Editing a minibinder against an Rrf2 family transcriptional regulator

Target, an Rrf2 family regulator from Acidobacteriota: MQLTRAADYAVRVMIHLASQPEGAVVPKAVLAREAEAPESFLSKILQSLARAGFIQTRRGVVGGFSLLPRGARASLLDVVETIDGPIALNVCVASDADCHRSAGCPAHAVWARAQSAMLSVLREAKIAEMVSAPQSDTAGQGELQLNPTPPKSAPNGAEGVAKKK

Starting binder, 76 residues: DWRDVARGEAMEDFFAEQLELGISDHELRNRLYDFARRQVGEELGISDEEFFDLLMYDNAFQDYLDELLERKRRRQ

Modelled complex:
Amino acid sequence: MQLTRAADYAVRVMIHLASQPEGAVVPKAVLAREAEAPESFLSKILQSLARAGFIQTRRGVVGGFSLLPRGARASLLDVVETIDGPIALNVCVASDADCHRSAGCPAHAVWARAQSAMLSVLREAKIAEMVSAPQSDTAGQGELQLNPTPPKSAPNGAEGVAKKK
Amino acid sequence: DWRDVARGEAMEDFFAEQLELGISDHELRNRLYDFARRQVGEELGISDEEFFDLLMYDNAFQDYLDELLERKRRRQ
């Protein structure tokens, strides 16, 4: 299974908005540049996110979009399912499944458990927590040395917190 | 098929013309998308809304745009 580009763009938009100061209004052109998406295509995605109550349109000379409380609490699963609909590992565990082998399929239980585990991970992954770099200035002292190169993979240059890495 | 129109010879010609204009990657992406949208509308009668719906679940066109932008970068 692979996410659509639309879902990927939506996730990138939500992460960017979550990295902004509360109440910040971000123009569409900026969101499109950050998501590396065509503006016209992103417009429809933004409408879907607004319809789901994650963001709101702000009008004016320099209009844009801002994050709503529901969007600030959104999980990765919430955003992906808004765009792509329910996700499933296999046809037999899809929400509209009609497995012709009936309830006796031995693999179905395994797919169901795997499906449940995947959804649990995605549901617990909050967008707002993904923008958090290592939280402590004593970051080298994390109990998990599994992250010894505090990943420089979270550069958030849009928020103006210049010390963030 | 709309895929052949959107990624066809006309698009490749248009891309080559846009490379000479010195525009940013972001502006080029917008122009390439809008050109494809216009082409499928003119040749196949596909509305803007229908084109969006086709792209909601087809990653290949967006991947193609990324490839064209990568070609631009290699020409520097």
């Amino acid at each position: 299974m692979q996410l659509t580009r639309a879902a990927d763009y939506a996730v990138r938009v939500m992460i960017h908005l979550a990295s902004q100061p509360e109440g910040a209004v971000v123009p569409k052109a900026v969101l499109a540049r950050e998501a590396e998406a065509p503006e016209s295509f992103l417009s429809k995605i933004l409408q879907s996110l607004a319809r789901a109550g994650f963001i709101q349109t702000r009008r004016g000379v320099v209009g844009g979009f801002s994050l709503l409380p529901r969007g600030a609490r959104a999980s990765l699963l919430d955003v992906v399912e808004t765009i792509d609909g329910p996700i499933a590992l296999n046809v037999c565990v899809a929400s509209d499944a009609d497995c012709h082998r009936s309830a006796g399929c031995p693999a179905h239980a395994v797919w169901a458990r795997a499906q449940s585990a995947m959804l649990s991970v995605l549901r617990e992954a909050k967008i707002a927590e993904m923008v958090s770099a290592p939280q402590s200035d004593t970051a080298g002292q994390g109990e998990l040395q599994l992250n010894p190169t505090p990943p420089k993979s979270a550069p958030n240059g849009a928020e103006g917190v210049a010390k963030k890495k | 098929d709309w895929r052949d129109v959107a990624r066809g010879e006309a698009m490749e010609d248009f891309f080559a013309e846009q490379l000479e204009l010195g525009i940013s990657d972001h502006e080029l992406r917008n122009r390439l998308y809008d050109f494809a949208r216009r082409q499928v509308g003119e040749e196949l009668g596909i509305s803007d809304e229908e084109f969006f719906d086709l792209l909601m679940y087809d990653n290949a066109f967006q991947d193609y745009l990324d490839e064209l932008l990568e070609r631009k970068r290699r020409r520097q």

The site took in the target's N-terminal stretch from Gln2 to Tyr9, the helices and connecting loop from Ala29 to Ile45, and Ile83 and Asp84. The binder faced it with helices 3, 4 and 5. All structures and binding effects described here were computed, not measured. Each variant was made from the incumbent, the best design so far, which at first was the starting binder.

The first edit was Asn59 to Leu, in helix 5. The asparagine hydrogen-bonded to the backbone of target Leu3 and Arg5 and lay against Thr4 and Arg5. Versus the incumbent, the variant was predicted to bind far more weakly. It could not be placed reliably on the target, probably because a leucine side chain cannot make those bonds.

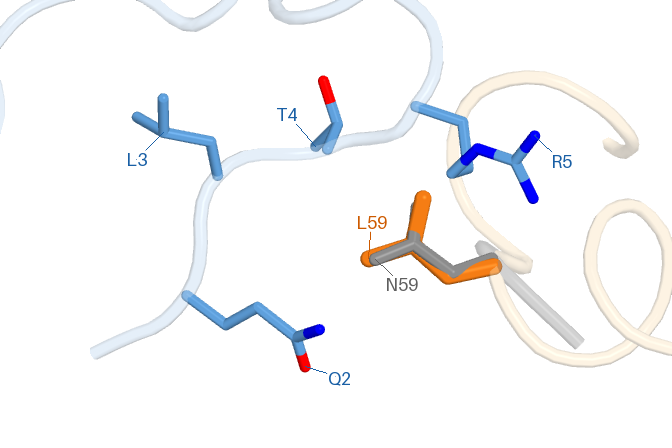
Asn59 to Leu on the earlier pose, with the old side chain gray, the new one orange and target Gln2 to Arg5 blue. Throughout, dashed lines are the polar contacts of just the one model drawn; some don't hold up in repeat predictions, and the text doesn't count them.

Arg29 to Gly removed a helix 3 side chain that hydrogen-bonded to the backbone of target Glu36 and ran along Glu36, Ala37 and Pro38. Engineered into the incumbent, it greatly loosened predicted binding. No dependable complex emerged. Glycine likely left the loop uncovered and may also have destabilized the helix.

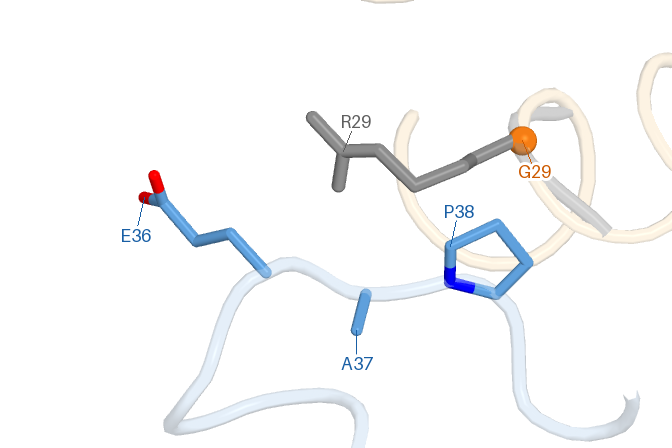
Arg29 to Gly on the earlier pose, beside target Glu36, Ala37 and Pro38.

Asn59 to Val again replaced the amide bonded to the target's N-terminal backbone. The prediction was that it would render the binder far less potent than the incumbent. The pose was uncertain, and valine, like leucine, presumably left those backbone groups without a partner.

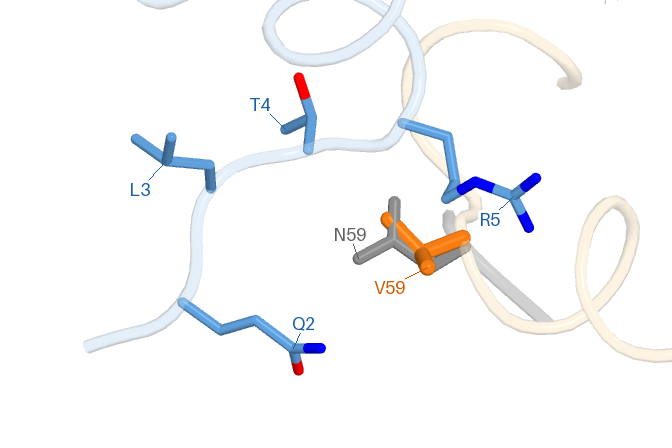
Asn59 to Val on the earlier pose, beside target Gln2 to Arg5.

Asn59 to Asp swapped the same amide for a carboxylate of similar shape. For this edit, binding was expected to fall steeply, and no clear pose formed. Aspartate accepts hydrogen bonds but ordinarily cannot donate them, so the missing donor may explain the leucine, valine and aspartate results alike.

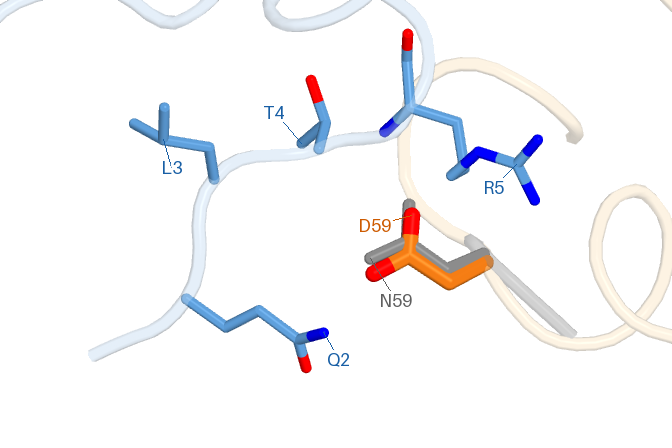
Asn59 to Asp on the earlier pose, beside target Gln2 to Arg5.

Asp34 to Tyr changed a helix 3 residue hydrogen-bonded to target Ser40. Set against the incumbent, the variant bound much more weakly in the model. Its placement was unresolved, but a bulky ring plausibly could not reproduce the short polar contact.

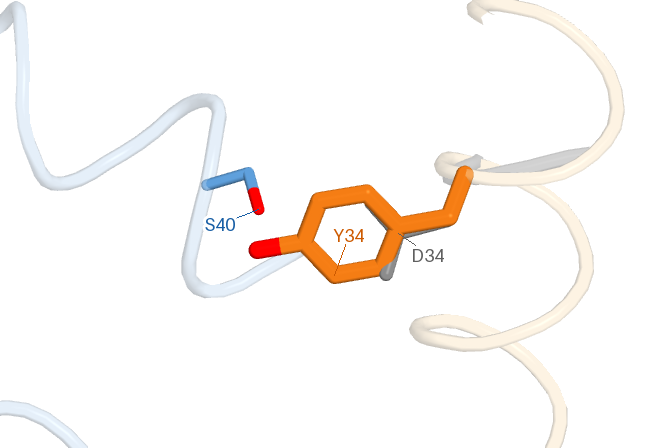
Asp34 to Tyr on the earlier pose, beside target Ser40.

Asp63 to Asn neutralized a helix 5 residue that formed a salt bridge with target Arg5. Built into the incumbent, it loosened predicted binding. No trustworthy pose was found. Since the side chains are similar in size, the lost charge was the likely cause.

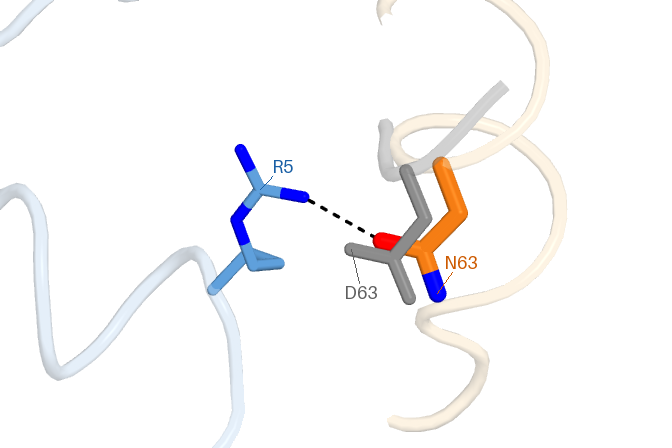
Asp63 to Asn, with target Arg5.

Leu55 to Gln, in helix 4, replaced a side chain resting on target Phe41. The edit was predicted to make the binder less potent than the incumbent. The pose was uncertain, though glutamine may have fitted less well against the ring in this design.

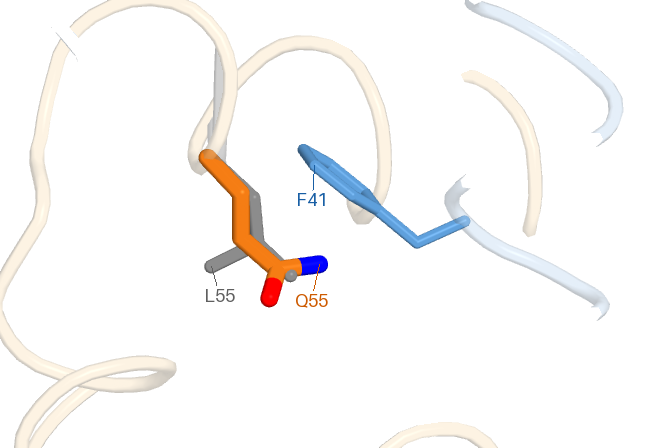
Leu55 to Gln on the earlier pose, beside target Phe41.

Asp66 to Leu altered another helix 5 salt bridge partner of target Arg5. Here the model expected binding to hold about level, and the incumbent stayed. Leucine packed against Arg5, and binder Asp53 gained a salt bridge to target Lys44, while binder His26 and Asn30 lost hydrogen bonds to target Glu39. Gains and losses may have cancelled.

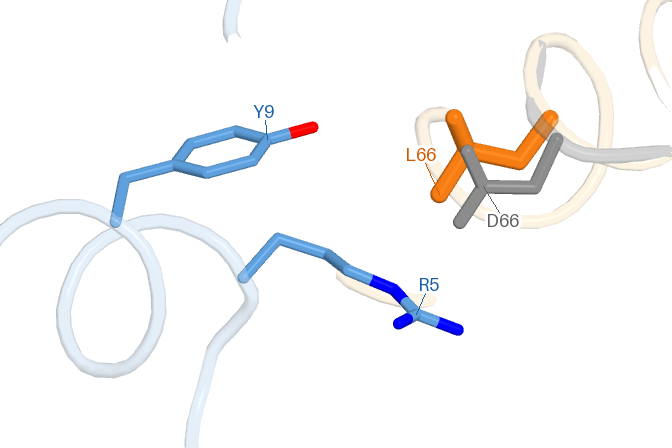
Asp66 to Leu, with the old binder laid onto the new pose, beside target Arg5 and Tyr9.

Asp63 to Glu lengthened an acid paired with target Arg5. Compared with the incumbent, the variant was computed to bind far more weakly, and it had no reliable pose. Together with the asparagine result, this suggested that position 63 needed both the charge and the short reach of aspartate.

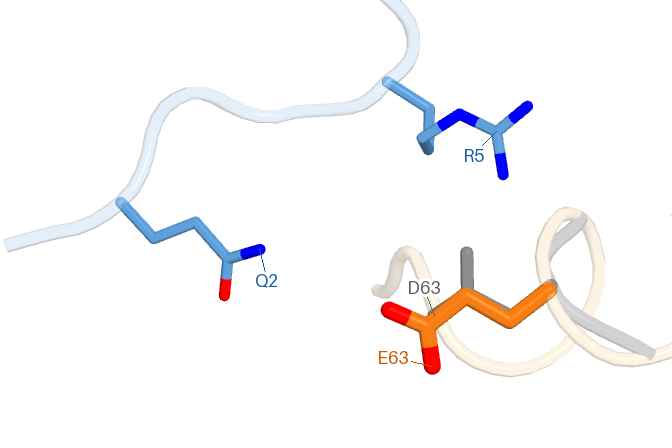
Asp63 to Glu on the earlier pose, beside target Gln2 and Arg5.

Glu49 to Asp shortened a helix 4 acid that only grazed target Lys44. Introduced into the incumbent, it greatly tightened predicted binding and was carried forward. Asp49 formed a salt bridge with Lys44, probably because the shorter side chain held its carboxylate in a better place.

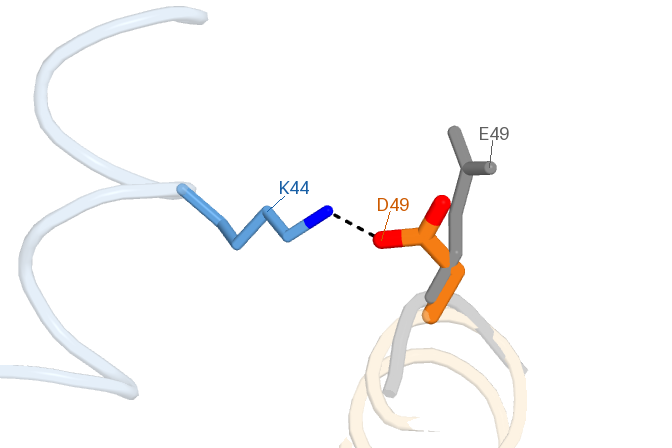
Glu49 to Asp, with target Lys44.

Phe52 to Asp replaced a helix 4 ring that lay against target Phe41, Lys44 and Ile45. It was predicted to render the binder more potent, and this variant became the incumbent. Asp52 touched only Lys44, but binder Asp53 gained a salt bridge to that lysine, and binder Met56 settled against target Phe41 and Ile45. Some contacts with target Glu39 were lost. Added negative charge near the lysine, with methionine covering the hydrophobic patch, may explain the gain.

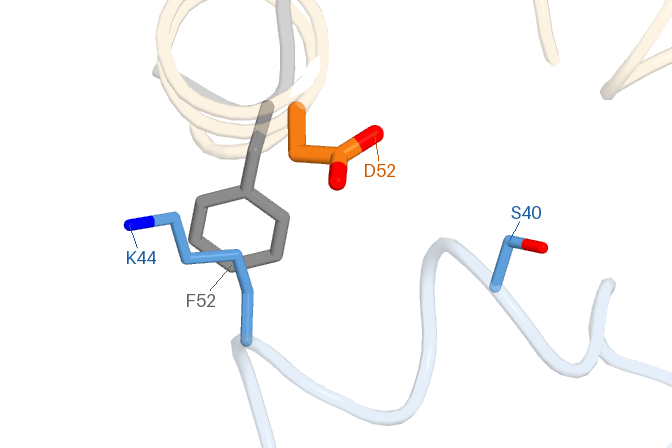
Phe52 to Asp, with the old binder laid onto the new pose, beside target Ser40 and Lys44.

Arg29 to Tyr changed the residue that followed the target's Glu36 to Pro38 loop and also sat near the like charge of target Arg5. For this edit, binding was expected to drop sharply. No convincing pose remained. As with glycine, losing arginine's backbone hydrogen bond and fit along the loop probably outweighed any relief of repulsion.

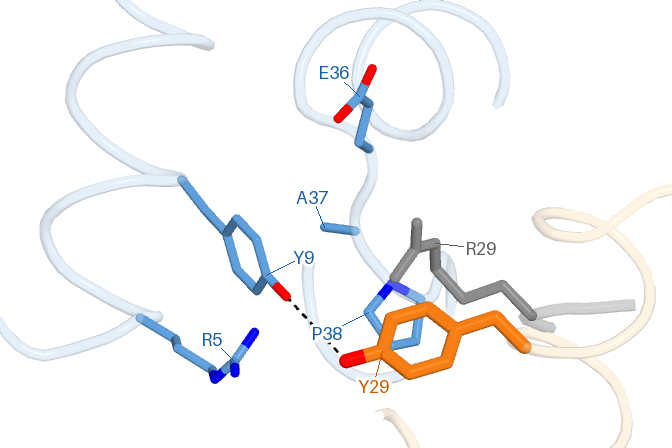
Arg29 to Tyr, with target Arg5, Tyr9 and Glu36 to Pro38.

Asp53 to Ile, in helix 4, replaced an acid now bridged to target Lys44. Variant and incumbent were predicted to bind about equally, so the edit was not kept. Isoleucine leaned on Lys44, and binder Gln62 gained contact with target Phe41. Binder Asp49 and Asp52 may have supplied enough charge for the lysine.

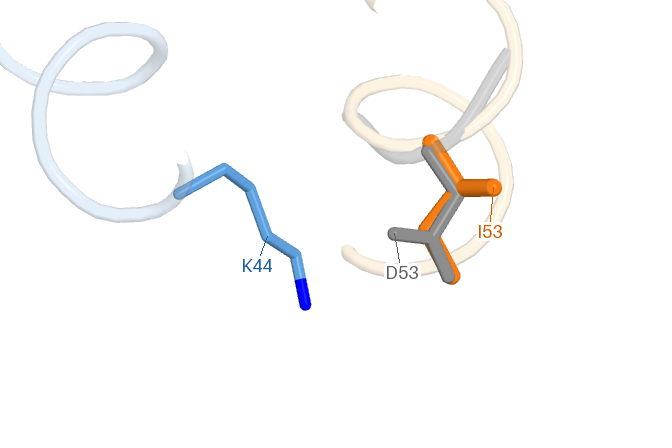
Asp53 to Ile, with target Lys44.

Arg37 to Tyr changed a helix 3 residue that scarcely reached target Ser40. Placed in the incumbent, it loosened modelled binding by a wide margin. Tyrosine packed against Ser40, but binder Tyr33 lost its contact with that serine and binder Asp34 lost its hydrogen bond to it. The new ring seemingly displaced more useful partners.

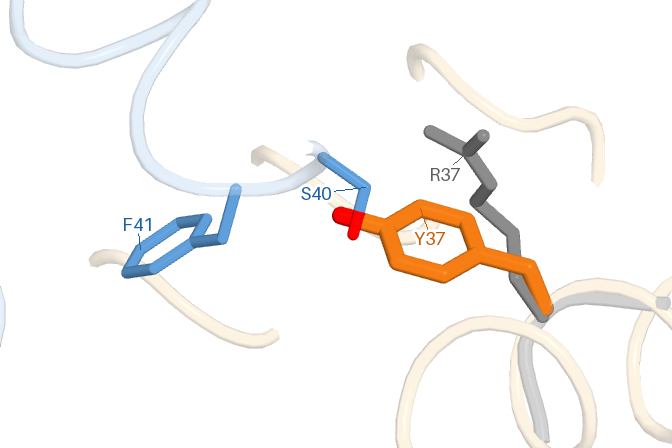
Arg37 to Tyr, with target Ser40 and Phe41.

Gln62 to Phe replaced a helix 5 residue that touched target Arg5, Tyr9 and Pro38 and hydrogen-bonded to Tyr9. The edit was predicted to make the binder more potent than the incumbent, and it was carried forward. Phe62 gave up the bond to Tyr9 but kept the packing, reached target Phe41 and made a backbone hydrogen bond to Arg5. An aromatic side chain likely suited this ring-lined surface better.

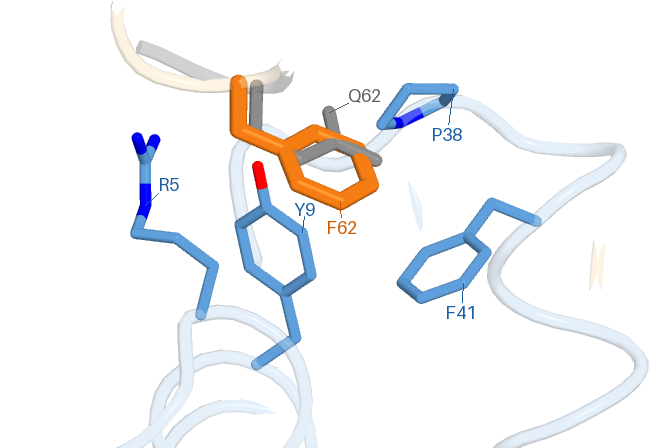
Gln62 to Phe, with target Arg5, Tyr9, Pro38 and Phe41.

Leu55 to Asn put a small amide where leucine met target Phe41. The model expected binding to hold roughly steady, and the incumbent stayed. Asparagine still touched Phe41, as binder Asp52 now did, while binder Tyr33 lost contact with target Ser40. The contacts did not explain why asparagine was tolerated when glutamine was not, although the surrounding design had changed in between.

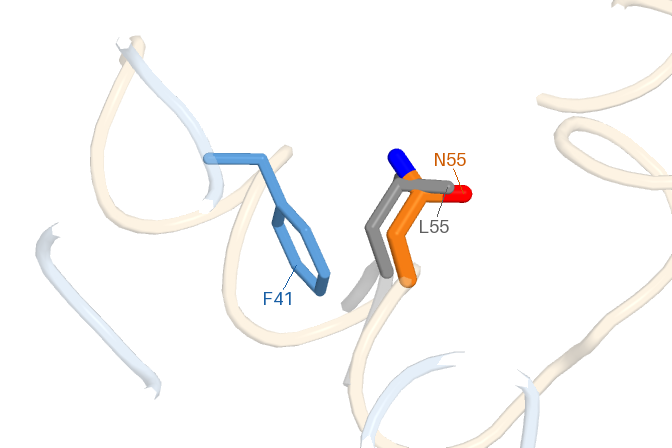
Leu55 to Asn, with target Phe41.

Leu55 to Met exchanged that same neighbor of target Phe41 for a more flexible hydrophobic residue. Versus the incumbent, predicted binding was about the same, and leucine was retained. Methionine also lay against the ring, apparently doing the same job.

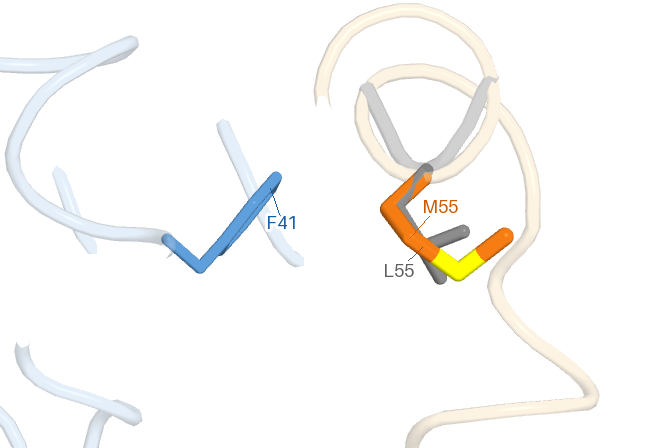
Leu55 to Met, with target Phe41.

The best design overall carried Glu49 to Asp, Phe52 to Asp and Gln62 to Phe. It was predicted to bind far better than the starting binder, with a confidently modelled interface.

Final binder: DWRDVARGEAMEDFFAEQLELGISDHELRNRLYDFARRQVGEELGISDDEFDDLLMYDNAFFDYLDELLERKRRRQ

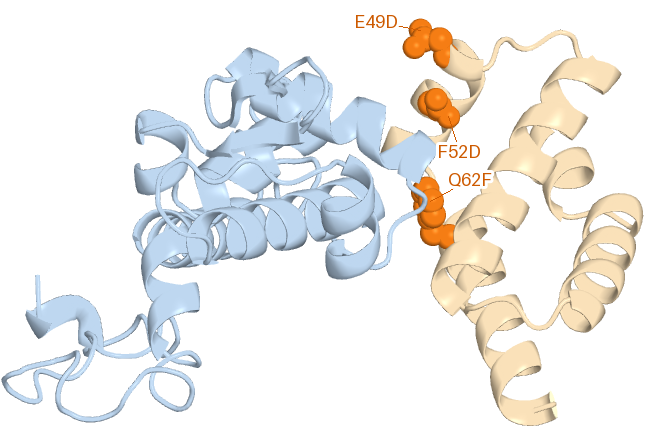
The final complex, with the target pale blue, the binder pale orange and the edited side chains Asp49, Asp52 and Phe62 as orange spheres.

For this target, the predictions favored closely fitted polar side chains on the binder: Asn59 for the target's N-terminal backbone, Arg29 along its Glu36 to Pro38 loop, Asp34 at its Ser40, and the short acid Asp63 at its Arg5. They also favored aspartates at binder positions 49 and 52 near target Lys44, and an aromatic ring at 62 against target Tyr9, Pro38 and Phe41. Binder positions 53 and 66 each tolerated a hydrophobic replacement, and 55 accepted methionine or asparagine, though not glutamine in the starting design. The predictions argued against removing the hydrogen bond donor at 59, replacing the arginine at 29, neutralizing or lengthening the acid at 63, and crowding target Ser40 with tyrosine at binder position 34 or 37.